The target was the YqcC-like domain-containing protein from Halothiobacillus.

Target sequence: MSLKAPAPSDLFTLLDEIAYTLREIGLNTERPSDAALASTAPFCFDTLEFHAWLEWVFLPRMQQTIEHERNLAAPCSIAPLAEYQFATYAEPTHHLLALLTELDTQINAYFDFPAENQI

Starting minibinder sequence: SETYKERLIRVILEELSPEDLAKLQPYIDRFAASELPEAGDELFQAVSKVVGAKRAVEILKKAQSQ

Here is the predicted structure of the unmutated complex.
Amino acid sequence: MSLKAPAPSDLFTLLDEIAYTLREIGLNTERPSDAALASTAPFCFDTLEFHAWLEWVFLPRMQQTIEHERNLAAPCSIAPLAEYQFATYAEPTHHLLALLTELDTQINAYFDFPAENQI
Amino acid sequence: SETYKERLIRVILEELSPEDLAKLQPYIDRFAASELPEAGDELFQAVSKVVGAKRAVEILKKAQSQ
Repeated sequence: MSLKAPAPSDLFTLLDEIAYTLREIGLNTERPSDAALASTAPFCFDTLEFHAWLEWVFLPRMQQTIEHERNLAAPCSIAPLAEYQFATYAEPTHHLLALLTELDTQINAYFDFPAENQI
Repeated sequence: SETYKERLIRVILEELSPEDLAKLQPYIDRFAASELPEAGDELFQAVSKVVGAKRAVEILKKAQSQ
């Protein structure tokens, strides 16, 4: 098992796998309206389903943050929310949830957010 | 009238214990001060870690319906 921090390419691969898995299980969507994407509510709660926010807001934003070498202001902890939201989905989301759990771990390692700095 | 942002902050302040609010204050302050959409996402993830995802989503729904 590797002990080194992930490289940007490892993170991009994981982000691509999440996007691919959304498509494979039928959760990909048409692009939401500009107004929906401009929501100021957390995860566009008022305008988007969770999987649409993930596809159109979260994944692209994370990719841009890494590509442009910007800092992340707080740890990533999307997997607990995803687990709750997916509990009512008819689609087979267990692999998607495993990828999001891995993403939390890898993103926090990449941005140097050790567990004791979590809430 | 009160914006969604202001309602969400008010609901958090009303619903959570002083102990939980102390943990969340930095996230609340950033959300209140920032126009960046990620500030709200960061606050919500922190709320979810403190009170659990179910309660966090209930707070979002309450703020939406106020």

All the structures and effects on binding that follow were inferred by computation, and none was measured.

## Step 1: Tyr27

We began in the binder's second helix with Tyr27→His, which was predicted to impair binding. The tyrosine had rested against the target's Ile119, whereas histidine found no lasting partner. A smaller, more polar ring was probably a poorer match for that hydrophobic side chain. The starting design remained the reference, meaning the best design so far.

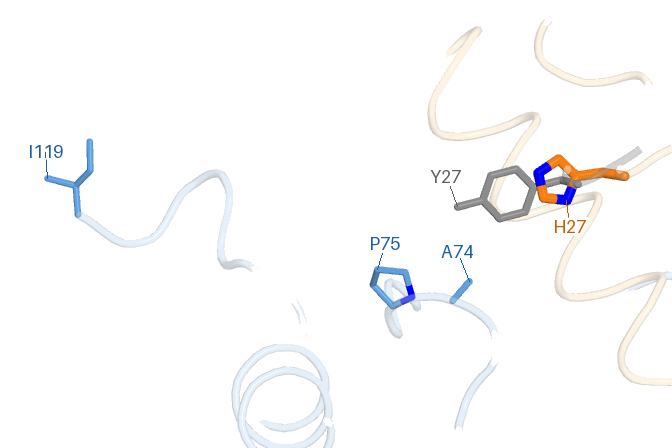
Tyr27→His is shown with the old side chain in gray, the new one in orange, and the target's Ala74, Pro75 and Ile119 in blue. The close-ups each come from a single predicted structure, whose polar contacts are dashed; the text follows the consensus of the predictions, so the two can differ.

## Step 2: Val57

Val57→Glu, in the binder's fourth helix, was predicted to be neutral and was not kept. Like valine, glutamate lay against the target's Phe45 and Tyr84, and it added hydrogen bonds to Tyr84 and Gln85. Those bonds may only have repaid the cost of drawing a charged group partly out of water.

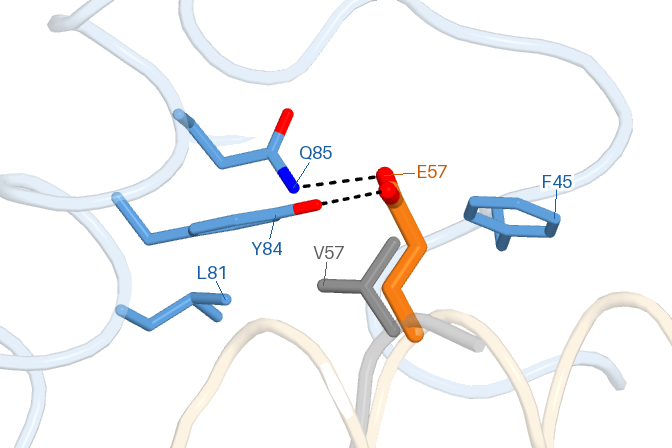
Val57→Glu is shown with the target's Phe45, Leu81, Tyr84 and Gln85.

## Step 3: Lys49

In the binder's third helix, Lys49→Arg was predicted to improve binding. Lysine had only grazed the target's Ser77, Gln118 and Ile119. Arginine settled against Ser77 and hydrogen-bonded to it and to the backbone of Gln118, plausibly because its broad guanidinium group can donate bonds in several directions. The binder's Ala53 also gained contact with the target's Leu81. This variant became the reference.

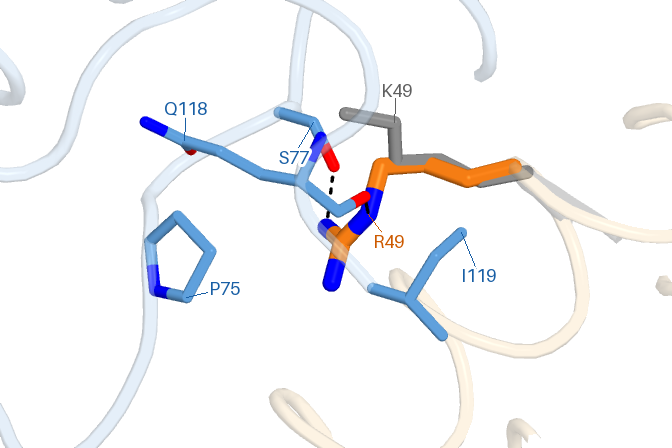
Lys49→Arg appears beside the target's Pro75, Ser77, Gln118 and Ile119.

## Step 4: Arg30

The calculation disfavored Arg30→Gln, in the binder's second helix, so arginine stayed. It had merely brushed the target's Ala73, and glutamine made no persistent contact. The binder's Ala53 also lost touch with the target's Leu81. Such small differences did not fully explain the result.

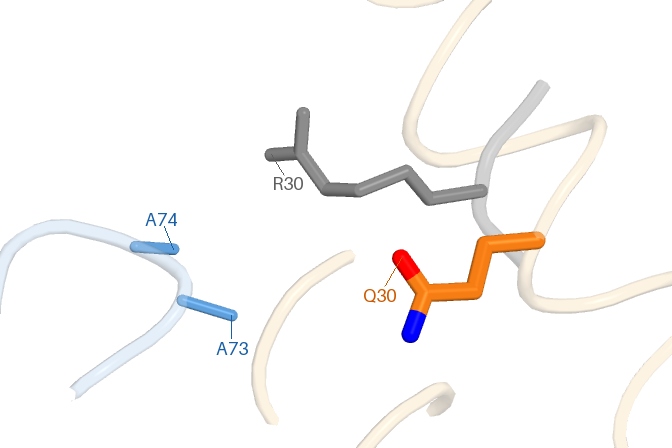
Arg30→Gln is drawn with the target's Ala73 and Ala74.

## Step 5: Phe44

Phe44→Arg, in the binder's third helix, was predicted to be severely damaging and was discarded. Phenylalanine had nestled against the target's Pro42, Phe43 and Leu81. With arginine, the binder could not be placed reliably on the target, so there were no new contacts to interpret. The likely problem was putting a charge where an aromatic ring had covered a hydrophobic patch.

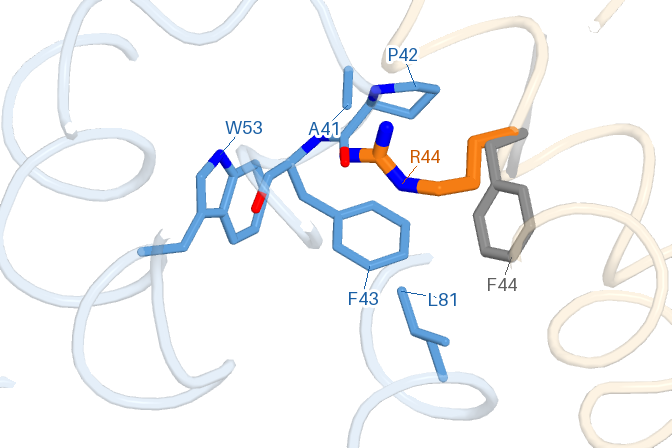
Phe44→Arg is overlaid on the reference's pose, with the target's Ala41, Pro42, Phe43, Trp53 and Leu81.

## Step 6: Asp41

With Asp41→Phe, also in the third helix, the binder was predicted to bind more weakly. Aspartate had formed a salt bridge with the target's Arg61, hydrogen-bonded to the backbone of Phe43 and touched Trp53. Phenylalanine instead packed against the target's Phe43, Trp53, Phe58 and Ile78. Meanwhile, the binder's Glu42 and Arg49 let go of the target's Ala74 and Ser77, respectively. The added hydrophobic contact apparently could not make up for the lost polar bonds, and the reference stood.

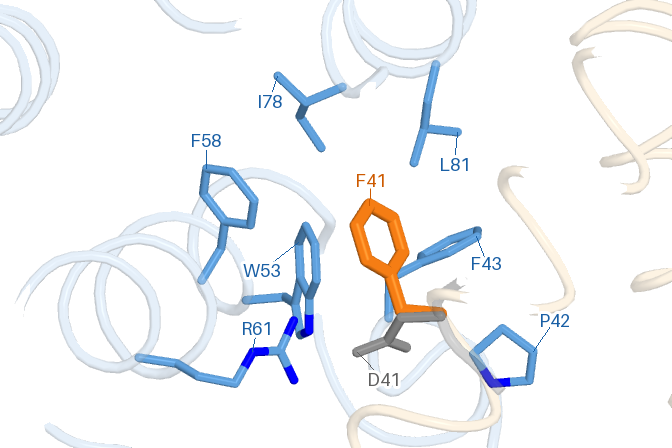
Asp41→Phe is shown among target residues including Phe43, Trp53, Phe58, Arg61 and Ile78.

## Step 7: Ala53

Ala53→Phe, in the binder's fourth helix, was strongly disfavored by the calculation. The ring kept alanine's contacts with the target's Leu81 and Tyr84 and added Pro80. But the binder's Gln45 and Arg49 both lost their hydrogen bonds to the target's Ser77. One reading is that extra bulk in a snug spot pushed the neighboring helix out of position. Alanine was retained.

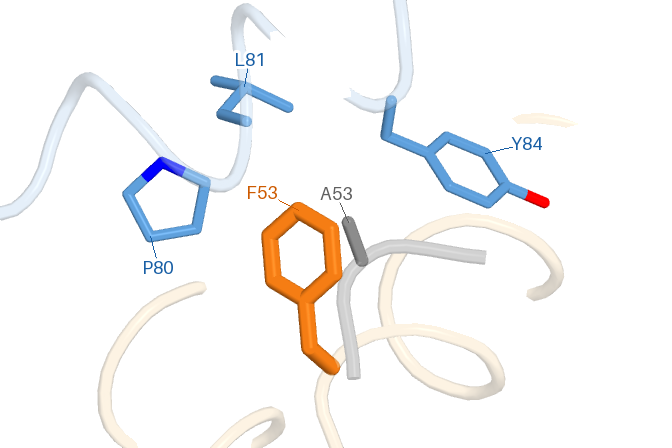
Ala53→Phe appears with the target's Pro80, Leu81 and Tyr84.

## Step 8: Asp41

Back in the binder's third helix, Asp41→Leu was predicted to impair binding greatly and was set aside. Leucine touched the target's Trp53 and Phe58, but its side chain could supply neither the salt bridge to Arg61 nor the bond to the Phe43 backbone. Although the binder's Pro37 gained contact with that arginine, its Gln45 and Arg49 again lost their bonds to the target's Ser77. A shape resembling aspartate's was seemingly not enough.

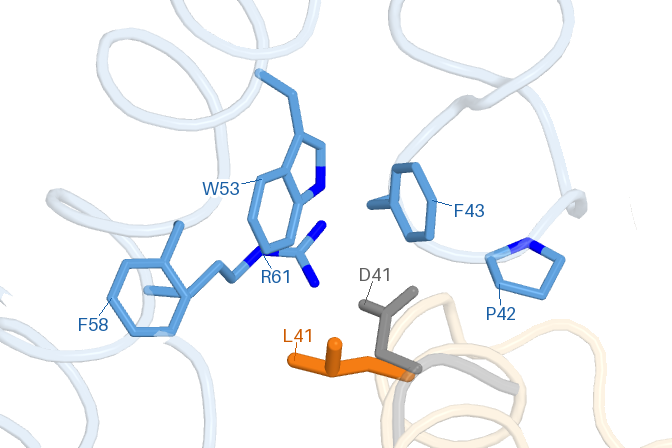
Asp41→Leu is drawn with the target's Pro42, Phe43, Trp53, Phe58 and Arg61.

## Step 9: Asp41

At the same binder position, Asp41→Val was predicted to be highly deleterious. Short, branched and nonpolar, valine only skimmed the target's Pro42 and Phe43 and replaced none of aspartate's polar bonds. The links from the binder's Gln45 and Arg49 to the target's Ser77 disappeared too, suggesting a disturbance that spread along the helix. Aspartate stayed.

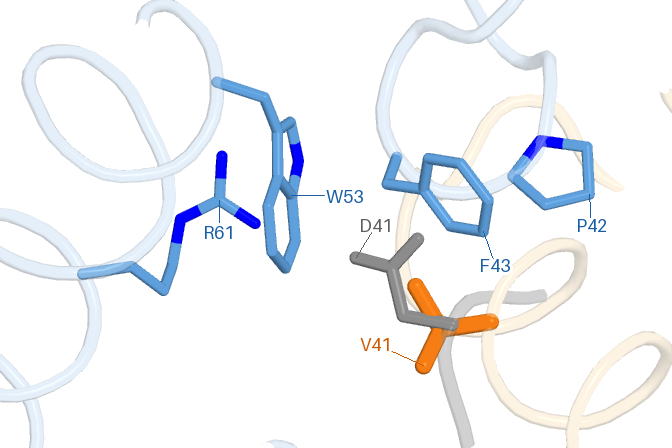
Asp41→Val is shown with the target's Pro42, Phe43, Trp53 and Arg61.

## Step 10: Leu60

The variant carrying Leu60→Trp, in the binder's fourth helix, was predicted to bind far more weakly and was dropped. Leucine had fitted against Pro42, Phe43 and Phe45 in a target loop. With tryptophan, no trustworthy arrangement of the complex emerged. Both residues are hydrophobic, so the bulk of the indole ring was the likelier difficulty.

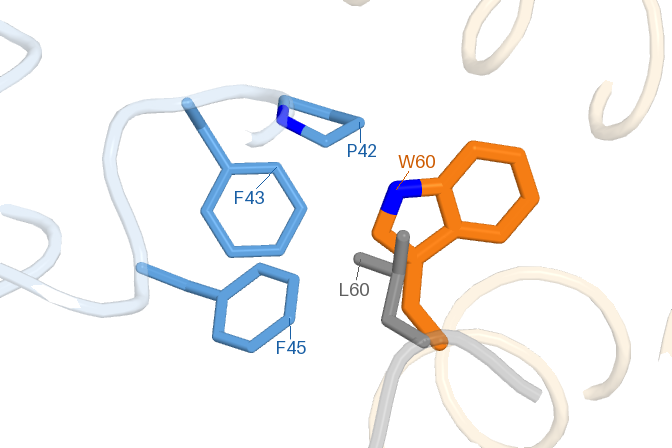
Leu60→Trp is displayed with the target's Pro42, Phe43 and Phe45.

## Step 11: Tyr27

Tyr27→Val, in the binder's second helix, was predicted to be very damaging. In the current reference, tyrosine lay against the target's Ala74 and Ile119 and hydrogen-bonded to the Ile119 backbone. Valine held no contact, and the binder also lost Arg49's bond to the target's Ser77 and Ala53's contact with the target's Leu81. Taken with the histidine result, this suggested that the position needed tyrosine's reach and perhaps its hydroxyl. The reference was unchanged.

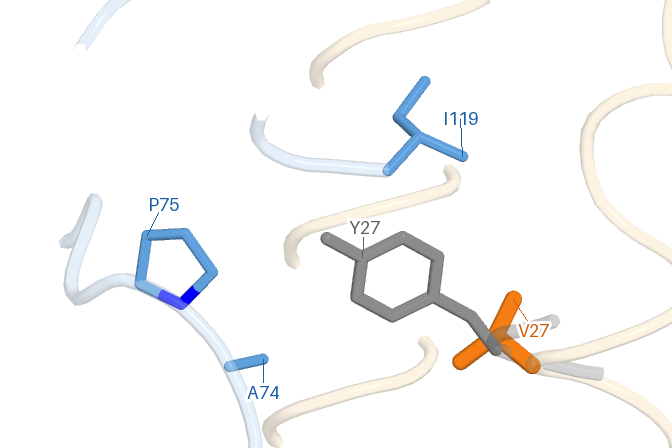
Tyr27→Val appears with the target's Ala74, Pro75 and Ile119.

## Step 12: Asp41

The calculation strongly disfavored Asp41→Gln, in the binder's third helix, and it was not adopted. Glutamine still touched the target's Trp53, but it offered Arg61 a hydrogen bond in place of a salt bridge and missed the Phe43 backbone. The binder's hydrogen bonds to the target's Ser77 also went, as did Ala53's contact with the target's Leu81.

Notice that every replacement gave up both the charge and the backbone bond, which probably made aspartate so well suited here. Phenylalanine suffered least, perhaps because its broader packing partly compensated.

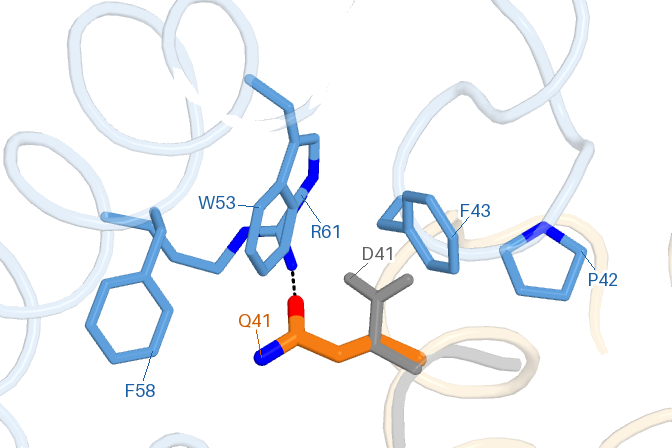
Asp41→Gln is drawn with the target's Pro42, Phe43, Trp53, Phe58 and Arg61.

## Step 13: Asp20

Asp20→Glu, in the binder's second helix, was predicted to be tolerated, with no clear gain or loss. Neither residue engaged the target steadily, so a longer side chain with the same charge presumably had little to alter. The change was not carried forward.

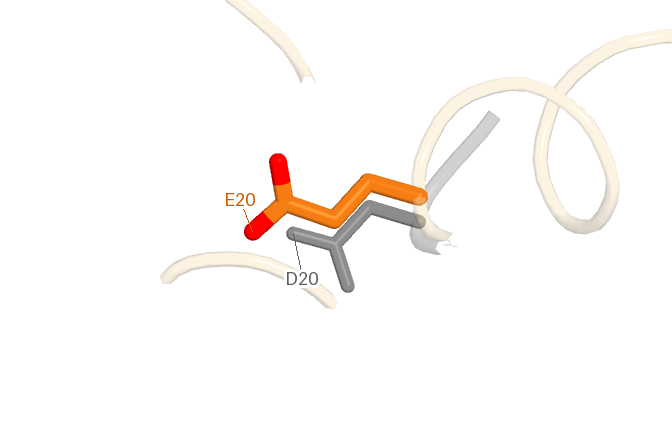
Asp20→Glu is shown with no target residue near enough to draw.

## Step 14: Pro37

Pro37→Tyr, in the binder's third helix, was predicted to impair binding sharply. Proline had hardly reached the target's Arg61, whereas tyrosine packed against it, and the binder's Arg49 gained contact with the target's Ile119. The contacts therefore did not explain the outcome. Proline often suits the beginning of a helix and may have served that role here, and it stayed in the reference.

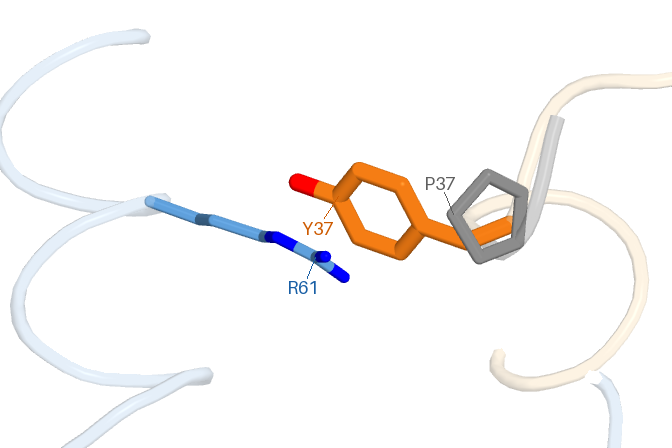
Pro37→Tyr appears beside the target's Arg61.

## Step 15: Gln64

With Gln64→Leu, near the end of the fourth helix, the binder was predicted to bind more tightly. Glutamine had touched the target's Phe45, and leucine touched both Phe45 and Asp46. A nonpolar side chain was plausibly a better partner for the aromatic ring. Elsewhere, the binder's Asp41 and Gln45 gained packing against the target's Phe43, and its Val57 against the target's Gln85, while its Phe44 left the target's Leu81. The new reference carried Arg49 and Leu64.

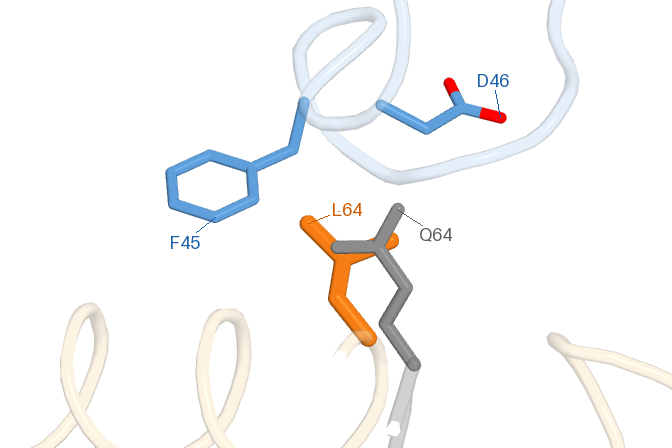
Gln64→Leu is shown with the target's Phe45 and Asp46.

## Step 16: Lys61

One turn earlier in that binder helix, Lys61→Leu was predicted to be deleterious and was not kept. Both residues leaned on the target's Phe45, so the local contact offered no explanation. Farther away, the binder's Phe44 and Arg49 picked up the target's Leu81 and Ile119, respectively. However, its Gln45 lost the target's Ile78, and its Ser48 and Ala53 lost Leu81, which may have reflected a less favorable seating of the binder.

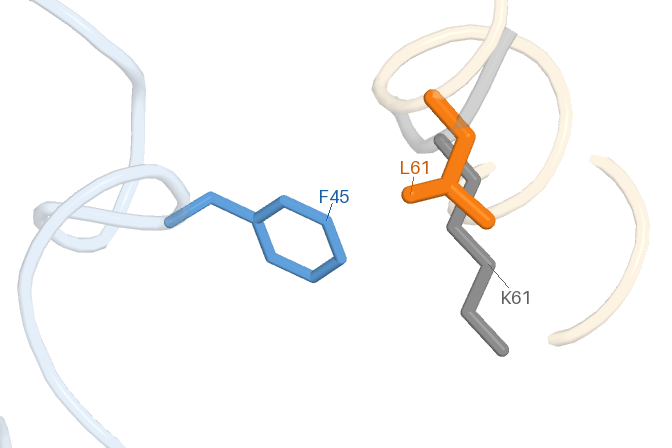
Lys61→Leu is drawn next to the target's Phe45.

## Step 17: Arg49

Arg49→Leu, in the binder's third helix, was heavily disfavored by the calculation. In this reference, arginine hydrogen-bonded to the target's Ser77 and the backbone of Pro75. Leucine touched Ser77 and Ile119 but could make no such bonds, which likely accounted for much of the loss. The binder's Tyr27 also lost its bond to the target's Ile119 backbone, and its Gln45 withdrew from the target's Phe43 and Ile78. Arginine remained.

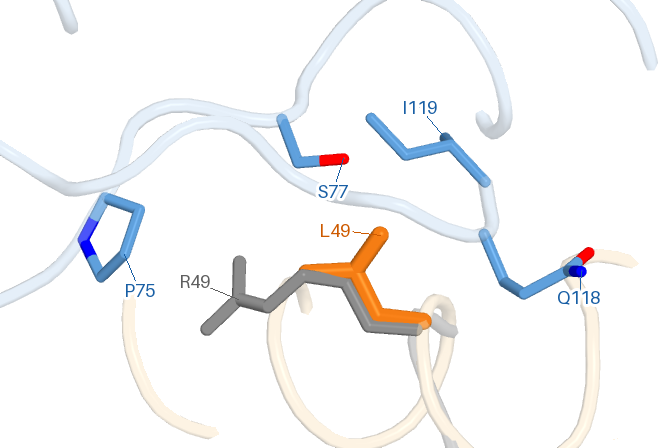
Arg49→Leu appears with the target's Pro75, Ser77, Gln118 and Ile119.

## Step 18: Tyr4

Tyr4→Leu, in the binder's first helix, was predicted to be beneficial and joined the reference. Leucine sat against the target's Ala41 just as tyrosine had, while the binder's Leu64 lost contact with the target's Asp46. These contacts left the gain unexplained, although a compact aliphatic side chain may have fitted more easily beside alanine's methyl group.

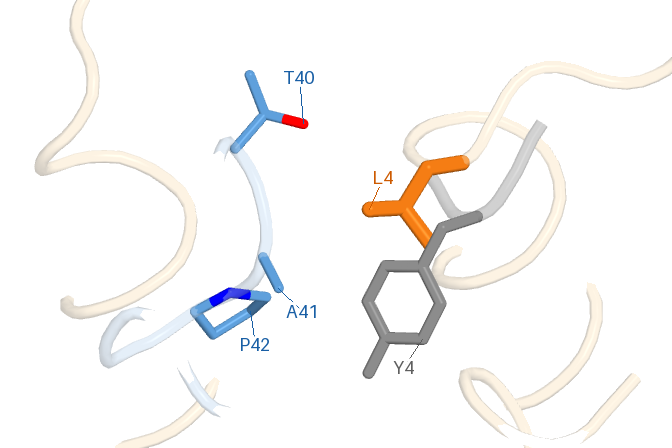
Tyr4→Leu is shown with the target's Thr40, Ala41 and Pro42.

## What the predictions favored

The best design overall carried Tyr4→Leu/Lys49→Arg/Gln64→Leu. It was predicted to bind far more tightly than the starting design, and its interface was modelled with confidence.

Final sequence: SETLKERLIRVILEELSPEDLAKLQPYIDRFAASELPEAGDELFQAVSRVVGAKRAVEILKKALSQ

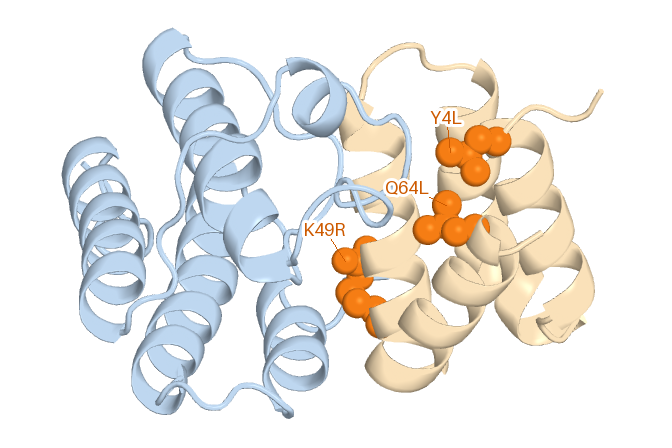
The whole final complex is shown with the target in pale blue, the binder in pale orange, and the side chains of Tyr4→Leu/Lys49→Arg/Gln64→Leu as orange spheres.

So what did this target want from a binder? The predictions favored hydrophobic cover for the target loop bearing Ala41, Pro42, Phe43 and Phe45. The binder supplied it with the ring of Phe44 and with leucines at positions 4, 8, 60 and 64. Against the target helix bearing Leu81 and Tyr84, a small residue was preferred at binder position 53, while position 57 accepted valine or glutamate.

They also favored well-placed polar groups on the binder: aspartate at 41 for the target's Arg61 and Phe43 backbone, arginine at 49 for the target's Ser77 and nearby backbone, and tyrosine at 27 to reach the target's Ile119. The binder's Arg30, Pro37 and Lys61 each fared better than the one alternative tried, for less evident reasons.

The changes to avoid, by these calculations, were a positive charge at binder position 44, large aromatic rings at 53 or 60, shorter side chains at 27, and any trade of the polar bonds at 41 or 49 for hydrophobic packing.